# Reading an antibody interface on a YcfA family protein

The target, a YcfA family protein from Bacteria candidate phyla: MKLPPSAKNITARRLISALKRDGFHLTTGRRGVLLFRHPDGRKVEVHFHHSGQTFPPKTLKAMIEDAAWTIEDLKRLKLIP

The starting antibody Fv: VH: EVQLVQSGAEVKKPGASVKVSCKASGYDATLSSVYWVRQAPGQGLEWIGEIGSLARITNFNEKFKSRATLTVDTSTSTAYLELSSLRSEDTAVYYCARPPAKGYWGQGTLVTVSS VL: DIQMTQSPSSLSASVGDRVTITCKASQNVKKGVAWFQQKPGKAPKGLIRSATVLLSGVPSRFSGSGSGTDFTLTISSLQPEDFATYYCQQVYNPPYTFGQGTKVEIK

The predicted pose of the binder on its target:
């Protein structure tokens, strides 16, 4: 999957909020290290230093693929226009 | 497309350790979770544990927790399983895999433990 | 630990048959079940995630159903390439245990 340029602006805060809206729940969390799980078995690690941080492209793509999100999901979750 | 390529077969004596590698190509494995599973000859599948490539959060099947170590090398996109204090019943094909949302498996690494 | 019990352990079937394999979880695992196909000498291949969602490239004759404790993999019209061993796995709560497998053989 190729990510549109607007995806580079996704912050840790927005990503975490989107995971929660898509039914993921936090199962492990400490200073800047969060593990989100979905009851259907999906799992996403989020590692960040502050909530306003964005992510390197490879890191962002890996999290999106672990969430099994399509471009349509990214739009639905308000992560891209 | 992501491929998981594992290290070659190993023959070990009881009491030794083995380290199996799992390299992701086309996609950085250090950026997503890896499962480890084994299959003894003629037997079913047994989940060993998992490691997240970003924060290195691990979970283990309790059976292996004292003997298994999972690591990730981000510079080479490679995950590792190290299993110590090997016994003959550890003889199996060891697989790395992505979580079921992706369904990708490595080709397997045969580890034979014999005296 | 959550146990996954598959039935049957083996079955014989002909090309064109409808095949149903079941998997029972010892606890509620919601939709956290995956199904895999394995041919002799090869790594498993993912078929189904989230109990019902077909993975990319998997033929539409495969389907999954169920939630909670009872899960089913169905092959609507068995093909020659479908003779293999099938496994379920719960991925709801670690350790992520597998069923014991179901071997599908030519009748």
């Amino acid at each position: 999957m190729k990510l549109p340029p607007s995806a580079k602006n996704i912050t840790a805060r927005r990503l975490i909020s989107a995971l929660k809206r898509d039914g993921f729940h936090l199962t492990t969390g400490r200073r800047g290290v969060l593990l989100f799980r979905h009851p259907d078995g999906r799992k996403v690690e989020v590692h960040f230093h502050h909530s306003g941080q964005t992510f390197p492209p490879k890191t962002l793509k890996a999290m999106i693929e672990d969430a099994a999100w399509t471009i349509e999901d990214l739009k639905r979750l308000k992560l891209i226009p | 497309e992501v491929q998981l390529v594992q290290s070659g077969a190993e023959v070990k004596k009881p009491g030794a350790s083995v380290k199996v590698s799992c390299k992701a190509s086309g996609y950085d494995a250090t950026l997503s979770s890896v499962y480890w599973v084994r299959q003894a000859p003629g037997q079913g599948l047994e989940w060993i544990g998992e490691i997240g490539s970003l924060a290195r959060i691990t979970n283990f099947n309790e059976k292996f927790k004292s003997r298994a170590t999972l690591t990730v090398d981000t510079s080479t996109s490679t995950a590792y399983l190290e299993l110590s204090s090997l016994r003959s019943e550890d003889t199996a094909v060891y697989y790395c895999a992505r979580p079921p949302a992706k369904g990708y498996w490595g080709q397997g690494t045969l580890v034979t433990v014999s005296s | 630990d959550i146990q996954m019990t598959q039935s049957p352990s083996s079955l014989s079937a002909s090309v064109g048959d409808r095949v149903t394999i079941t998997c029972k979880a010892s606890q509620n695992v919601k939709k956290g079940v995956a199904w895999f196909q394995q041919k002799p000498g090869k790594a498993p291949k993912g078929l189904i995630r989230s109990a019902t969602v077909l993975l990319s490239g998997v033929p539409s004759r495969f389907s999954g159903s169920g939630s909670g404790t009872d899960f089913t993999l169905t092959i609507s019209s068995l093909q020659p390439e479908d003779f293999a061993t099938y496994y379920c796995q719960q991925v709801y709560n670690p350790p992520y245990t597998f069923g014991q497998g179901t071997k599908v053989e030519i009748k």

Numbering is sequential along each chain; antibody residues carry VH or VL, and unprefixed residues are the target's. Initially, CDR-H2 lies against the strand bearing K43 and E45, CDR-H1 and CDR-H3 reach helical E65, and VL covers the P39–G41 loop. All structures and binding effects here are computed, not measured.

## The outer contacts

VH Y27 rests on K61 and E65, VL K31 grazes P39 and D40, and VL Y92 packs against P39. True or false: VH Y27→H / VL K31→V / VL Y92→S strengthens predicted binding.

False; it is essentially unchanged, and the starting design stays. Both tyrosine contacts disappear, perhaps offset by a new salt bridge from VL R49 to D40.

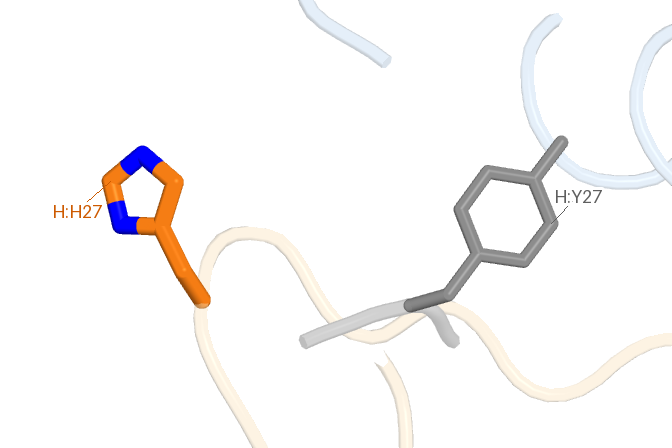
VH Y27→H, old binder overlaid on the new pose, with old side chains gray, new ones orange and target residues blue, though none is near enough to draw here. Dashes in these pictures mark polar contacts in a single prediction; the description keeps to bonds found in a majority of the models.

VH R56 only brushes E45. What does VH R56→Y do to the modelled interaction?

Nothing notable, so the swap is dropped. Tyrosine also just brushes E45, suggesting that this position contributes little.

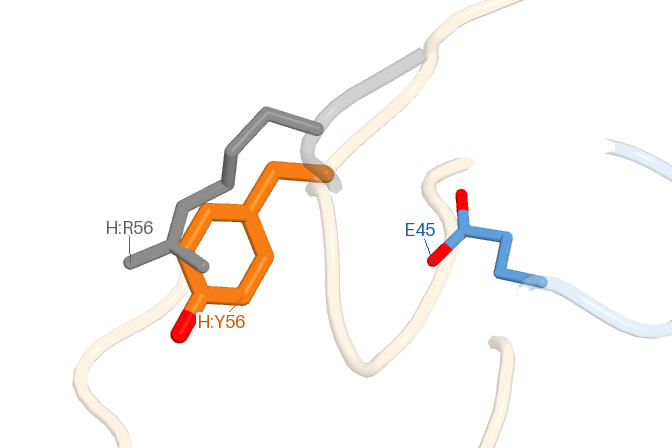
VH R56→Y beside E45.

## The heavy-chain loops along strand and helix

VH L31 grazes A62. VH L54 packs on T59 and M63 while its backbone bonds to E45, and VL G32 shares a backbone hydrogen bond with P39. How does VH L31→I / VH L54→Y / VL G32→K change predicted affinity?

It probably lowers it sharply. No reliable complex emerges. Larger side chains at two close backbone contacts may cause crowding.

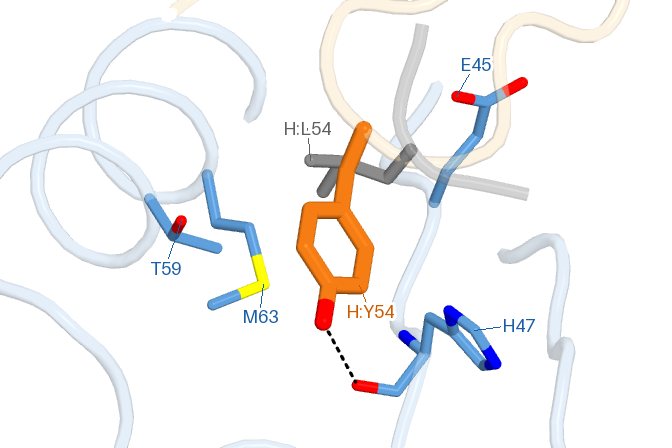
VH L54→Y with E45, H47, T59 and M63.

VH G52 lightly touches E45, VH P100 has no lasting contact, and VH A101 skims R42 and D66. Explain briefly how VH G52→A / VH P100→G / VH A101→R changes computed binding.

It boosts it, and this becomes the current lead. The pose shifts: VH A52 packs against L35 and E45, VH R101 reaches A68, and VL R49 pairs with D40, while VH L54 leaves T59 and M63. Added packing and a more flexible CDR-H3 may help, though the swaps share the credit.

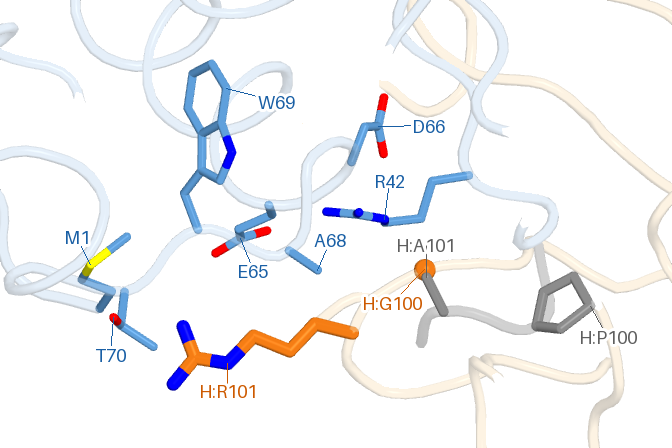
VH A101→R / VH P100→G near M1, E65, D66, A68 and W69.

VH L31 now has no stable contact, VH Y35 hydrogen-bonds to K43, and the VH S53 backbone bonds to E45. Relative to the current lead, would VH L31→F / VH Y35→F / VH S53→E be expected to raise or lower binding?

Lower it greatly, most likely, with no dependable pose. Phenylalanine lacks the hydroxyl for bonding to K43, and glutamate may repel E45.

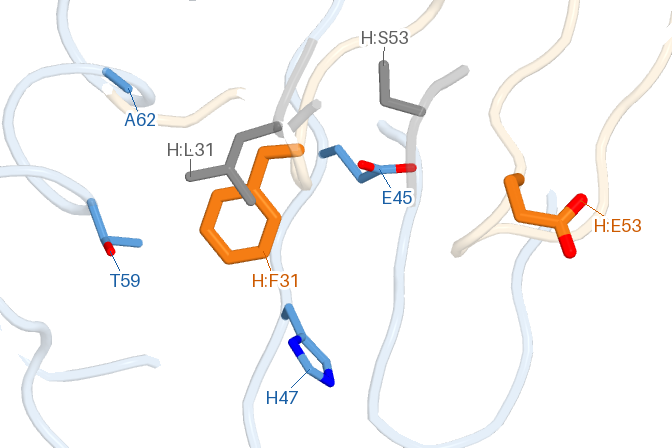
VH L31→F / VH S53→E with E45, H47, T59 and A62.

VH L31 and VH P99 lack steady contacts, and VH S33 grazes K43 and E45. You are deciding whether to order VH L31→V / VH S33→T / VH P99→F. Is it predicted to bind better or worse?

Much better, and all three swaps carry forward. VH T33 packs on K43, while VH V31 and VH F99 lightly touch the helical face. Elsewhere, VH D28 bonds to T59, VH Y27 meets A62 and VH E50 regains packing on K43. Such modest direct contacts suggest that the loops seat better overall.

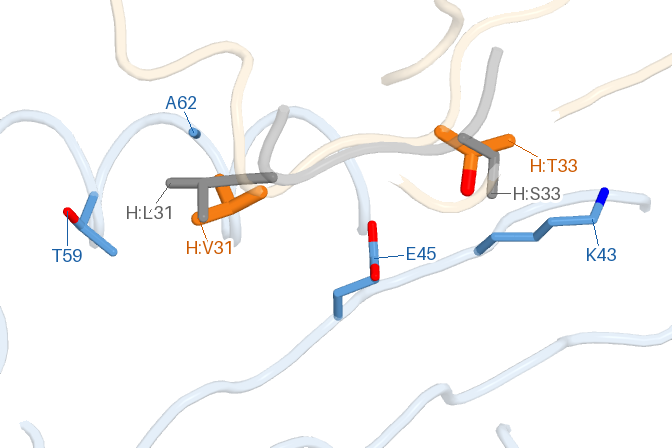
VH L31→V / VH S33→T with K43, E45, T59 and A62.

VH S32 hydrogen-bonds to D66. VH L54 packs on E45 and H47, with backbone bonds to R30 and E45, and VL Y92 rests on P39. True or false: VH S32→P / VH L54→D / VL Y92→Q strengthens modelled binding.

False; it gets much weaker, and no credible pose forms. Proline cannot donate serine's hydrogen bond, and aspartate near E45 may add repulsion.

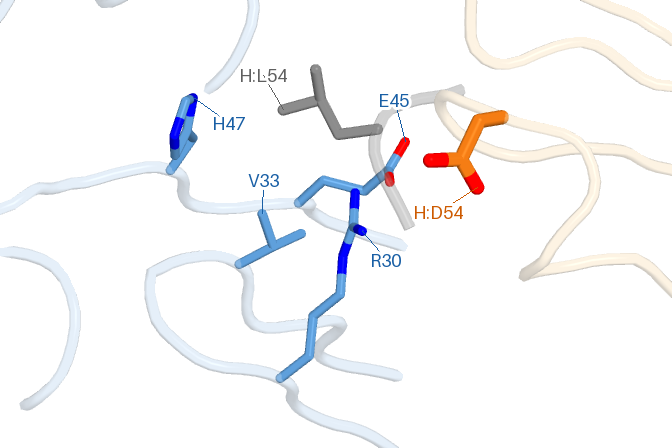
VH L54→D overlaid on the earlier design's pose, with R30, V33, E45 and H47.

## The CDR-H2 turn

VH S53 holds E45 through its backbone. Say what VH S53→I does to the predicted interaction.

It loosens it. The backbone bond survives, but VH R98 loses its salt bridge to D66. A bulky, branched side chain here may disturb how the neighboring loops sit.

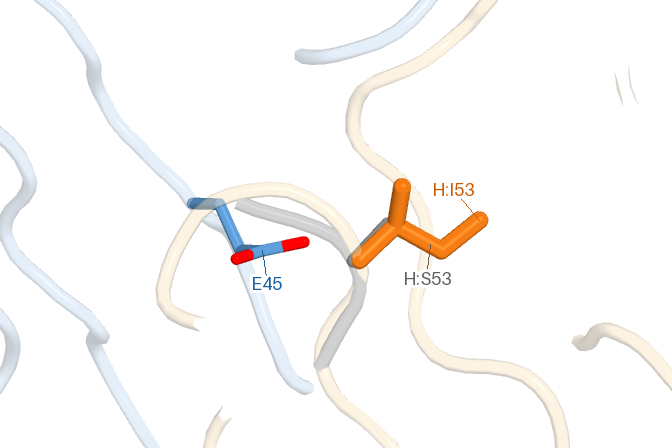
VH S53→I beside E45.

VH L54 still leans on E45 and H47 and bonds to R30 and E45 through its backbone. How does VH L54→A change computed affinity?

It probably raises it, making this the current lead. Alanine keeps only the backbone bond to E45, and VH Y27 and VH T33 lose some packing. However, VH D28 and VH V31 now pack on T59, and VH R101 on E65. The smaller side chain may let the other loops settle against the helical face.

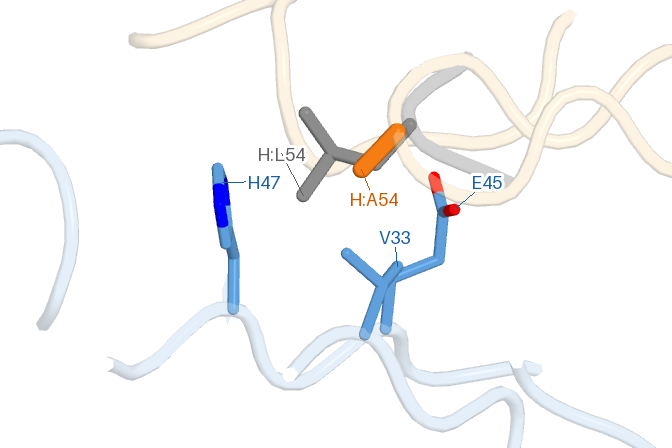
VH L54→A with V33, E45 and H47.

The backbones of VH S53 and VH A54 bond to E45, and VH K102 has a backbone hydrogen bond with E65. How does VH S53→I / VH A54→L / VH K102→T alter predicted binding?

It erodes it badly. Leucine recovers its old contacts, but VH T102 loses E65, VH D28 stops packing on T59, and VH R98 loses contacts with A62 and E65. This fits the single-swap trials, which disfavor both larger CDR-H2 residues.

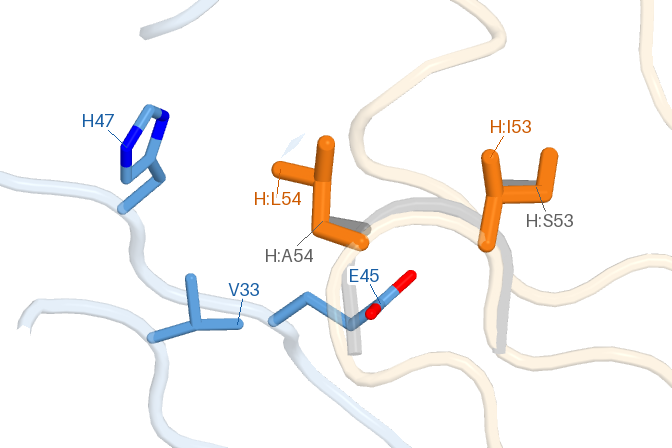
VH A54→L / VH S53→I with V33, E45 and H47.

## The charged center and the light-chain edge

VH Y35 bonds to K43 and the VH S53 backbone to E45. VH R98 bonds to the A62 backbone, packs on E65 and forms a salt bridge with D66. Would VH Y35→V / VH S53→A / VH R98→Y be expected to raise or lower binding?

Lower it steeply, most likely. VH A53 keeps its bond, but valine misses K43, and VH Y98 trades the salt bridge for a neutral hydrogen bond. VH K102 and VH Y104 also release E65. The acidic patch probably suits arginine better.

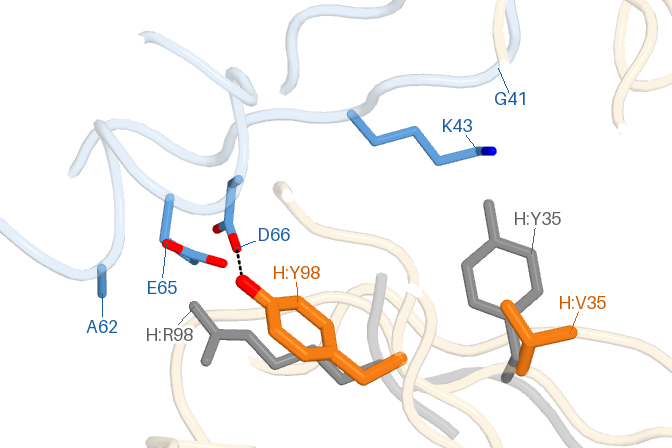
VH R98→Y / VH Y35→V with K43, A62, E65 and D66.

VH T30 grazes E45, VH S32 bonds to D66, and VL Y92 packs on P39 with a backbone bond to R37. Before ordering VH T30→Q / VH S32→P / VL Y92→H, should you expect better or worse binding?

Far worse, by prediction. All three new residues make only glancing contact, and VH V31, VH Y35 and VH R98 lose contacts too. Proline may distort CDR-H1 as well as removing the bond to D66.

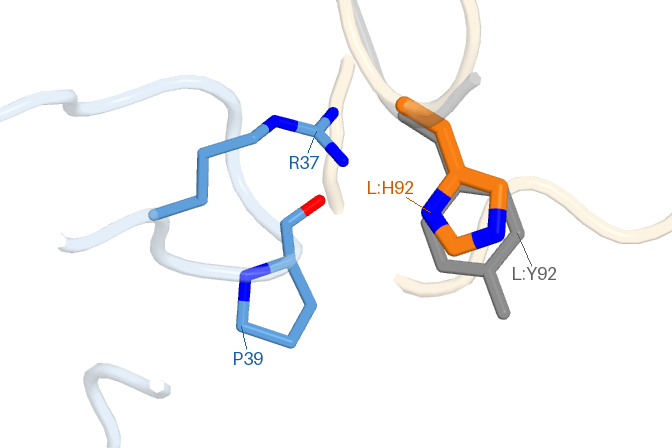
VL Y92→H with R37 and P39.

VH T30 skims E45, and VL Y96 packs against and bonds to K43. VH R101 lies against M1, A68 and W69 and holds E65 by packing, backbone bonds and a salt bridge. True or false: VH T30→P / VH R101→S / VL Y96→K strengthens computed binding.

False; it gets much weaker. Serine retains only a backbone bond to E65 and packing on A68, while CDR-H1 slips from T59. VL K96 places positive charge beside K43, probably adding repulsion.

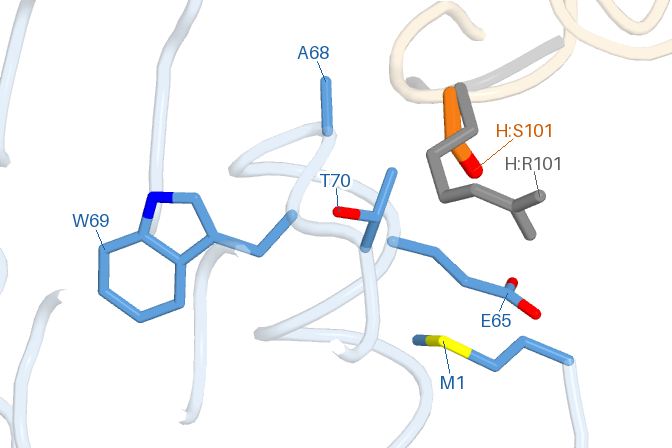
VH R101→S with M1, E65, A68, W69 and T70.

VH Y27 brushes K58, VL V91 packs on G41, and VL Y96 holds K43. What does VH Y27→K / VL V91→N / VL Y96→M do to the modelled interaction?

It loosens it considerably. The pose moves, with VL N91 bonding to the P39 backbone and VH R101 pairing with D73. These gains apparently cannot compensate for methionine missing K43 and VH D28 leaving K58 and T59.

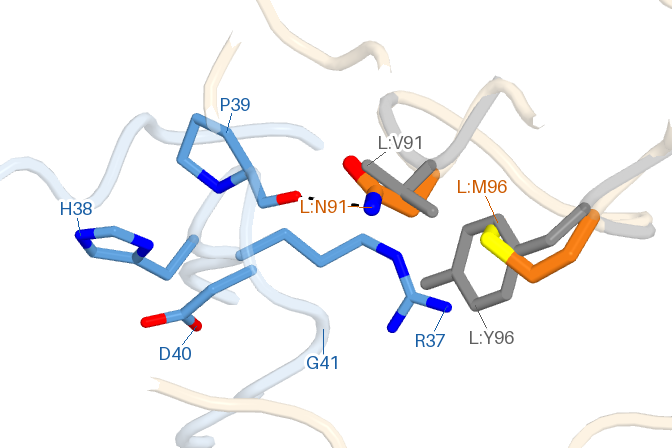
VL V91→N / VL Y96→M, old binder overlaid on the new pose, with R37, P39, D40 and G41.

## Side chains around the backbone bonds

VH Y27 grazes K58, while the VH S53 and VH A55 backbones bond to E45. How does VH Y27→F / VH S53→E / VH A55→S change predicted affinity?

It probably lowers it sharply. VH S55 adds a hydrogen bond to E45, but VH E53 loses its own, VH F27 makes no steady contact, and VH R101 stops packing on E65. Glutamate beside E45 is again a suspect.

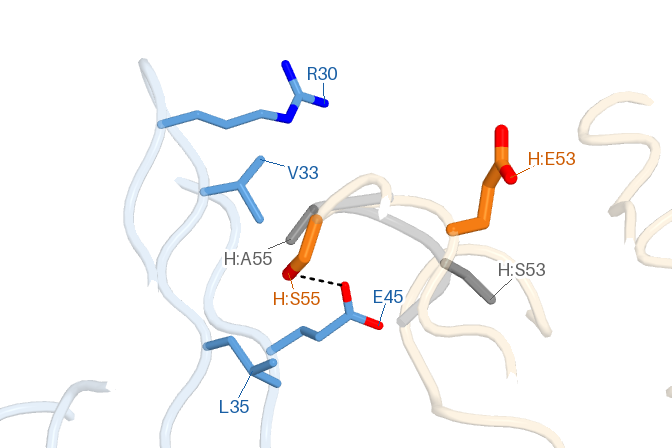
VH A55→S / VH S53→E with R30, V33, L35 and E45.

VH V31 packs on T59, the VH A54 backbone bonds to E45, and VH I57 rests on T28 and L35. Explain briefly how VH V31→S / VH A54→V / VH I57→V changes computed binding.

It erodes it. VH V57 keeps its partners and VH V54 adds packing on V33, E45 and H47, but VH S31 loses T59, and VH D28 loses K58 and T59. As with leucine, extra bulk at VH position 54 may cost contact with the helical face.

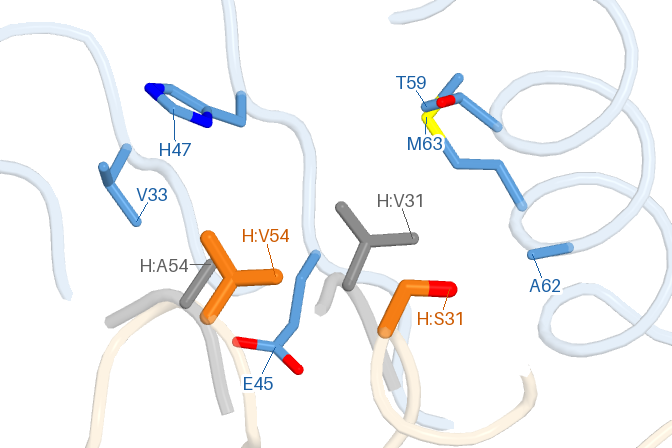
VH A54→V / VH V31→S with V33, E45, H47, T59 and A62.

VH V34 has no lasting contact, VH K102 has its backbone bond with E65, and VL Y92 engages R37 and P39. Would VH V34→I / VH K102→T / VL Y92→F be expected to raise or lower binding?

Lower it, most likely. Phenylalanine keeps P39 but loses R37, threonine releases E65, and VH Y35 no longer bonds to K43. The lost hydrogen bonds may outweigh new contacts from VH R98 to E65 and VH F99 to R42.

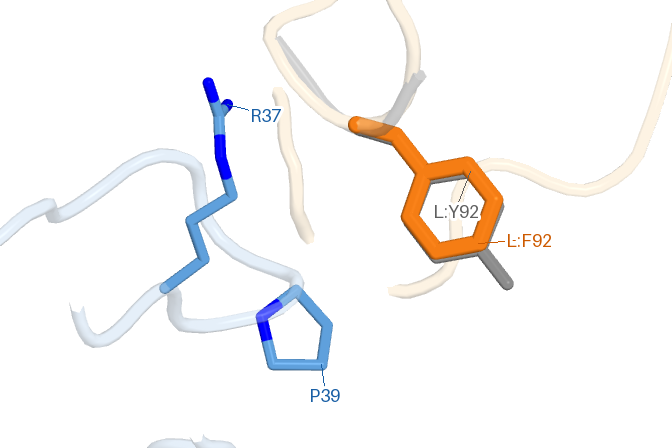
VL Y92→F with R37 and P39.

## What the target wants

The best design combines VH L31→V / S33→T / G52→A / L54→A / P99→F / P100→G / A101→R with the unchanged VL, and is predicted to bind far better than the start.

Its sequence: VH: EVQLVQSGAEVKKPGASVKVSCKASGYDATVSTVYWVRQAPGQGLEWIGEIASAARITNFNEKFKSRATLTVDTSTSTAYLELSSLRSEDTAVYYCARFGRKGYWGQGTLVTVSS VL: DIQMTQSPSSLSASVGDRVTITCKASQNVKKGVAWFQQKPGKAPKGLIRSATVLLSGVPSRFSGSGSGTDFTLTISSLQPEDFATYYCQQVYNPPYTFGQGTKVEIK

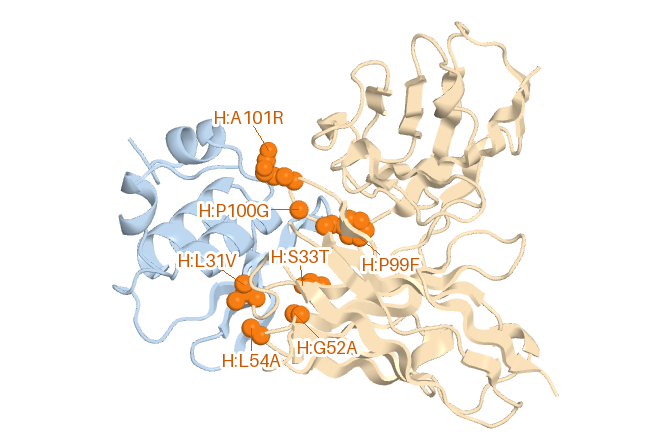
The whole final complex, target pale blue and binder pale orange, with side chains that differ from the start as orange spheres.

The predictions favor a compact CDR-H2, with VH A52, S53, A54 and A55 against E45, the last three bonding through their backbones, and hydrophobic VH I57 on T28 and L35. On the helical face, they favor VH D28 and VH V31 at T59, a VH S32 hydroxyl for D66, and long, positive VH R98 and VH R101 at the E65–D66 patch, supported by VH K102 and VH Y104.

K43 is best met by acidic VH E50 and the tyrosines VH Y35 and VL Y96. The target's loop suits VL R49 and VL S50 at D40, VL V91 at G41 and aromatic VL Y92 at P39.

The predictions disfavor bulk at VH positions 53 and 54, the only lesson isolated by single swaps that changed the outcome. Combined swaps also warn against acids beside E45, positive charge beside K43, proline at VH position 32, and removing the CDR-H3 arginines.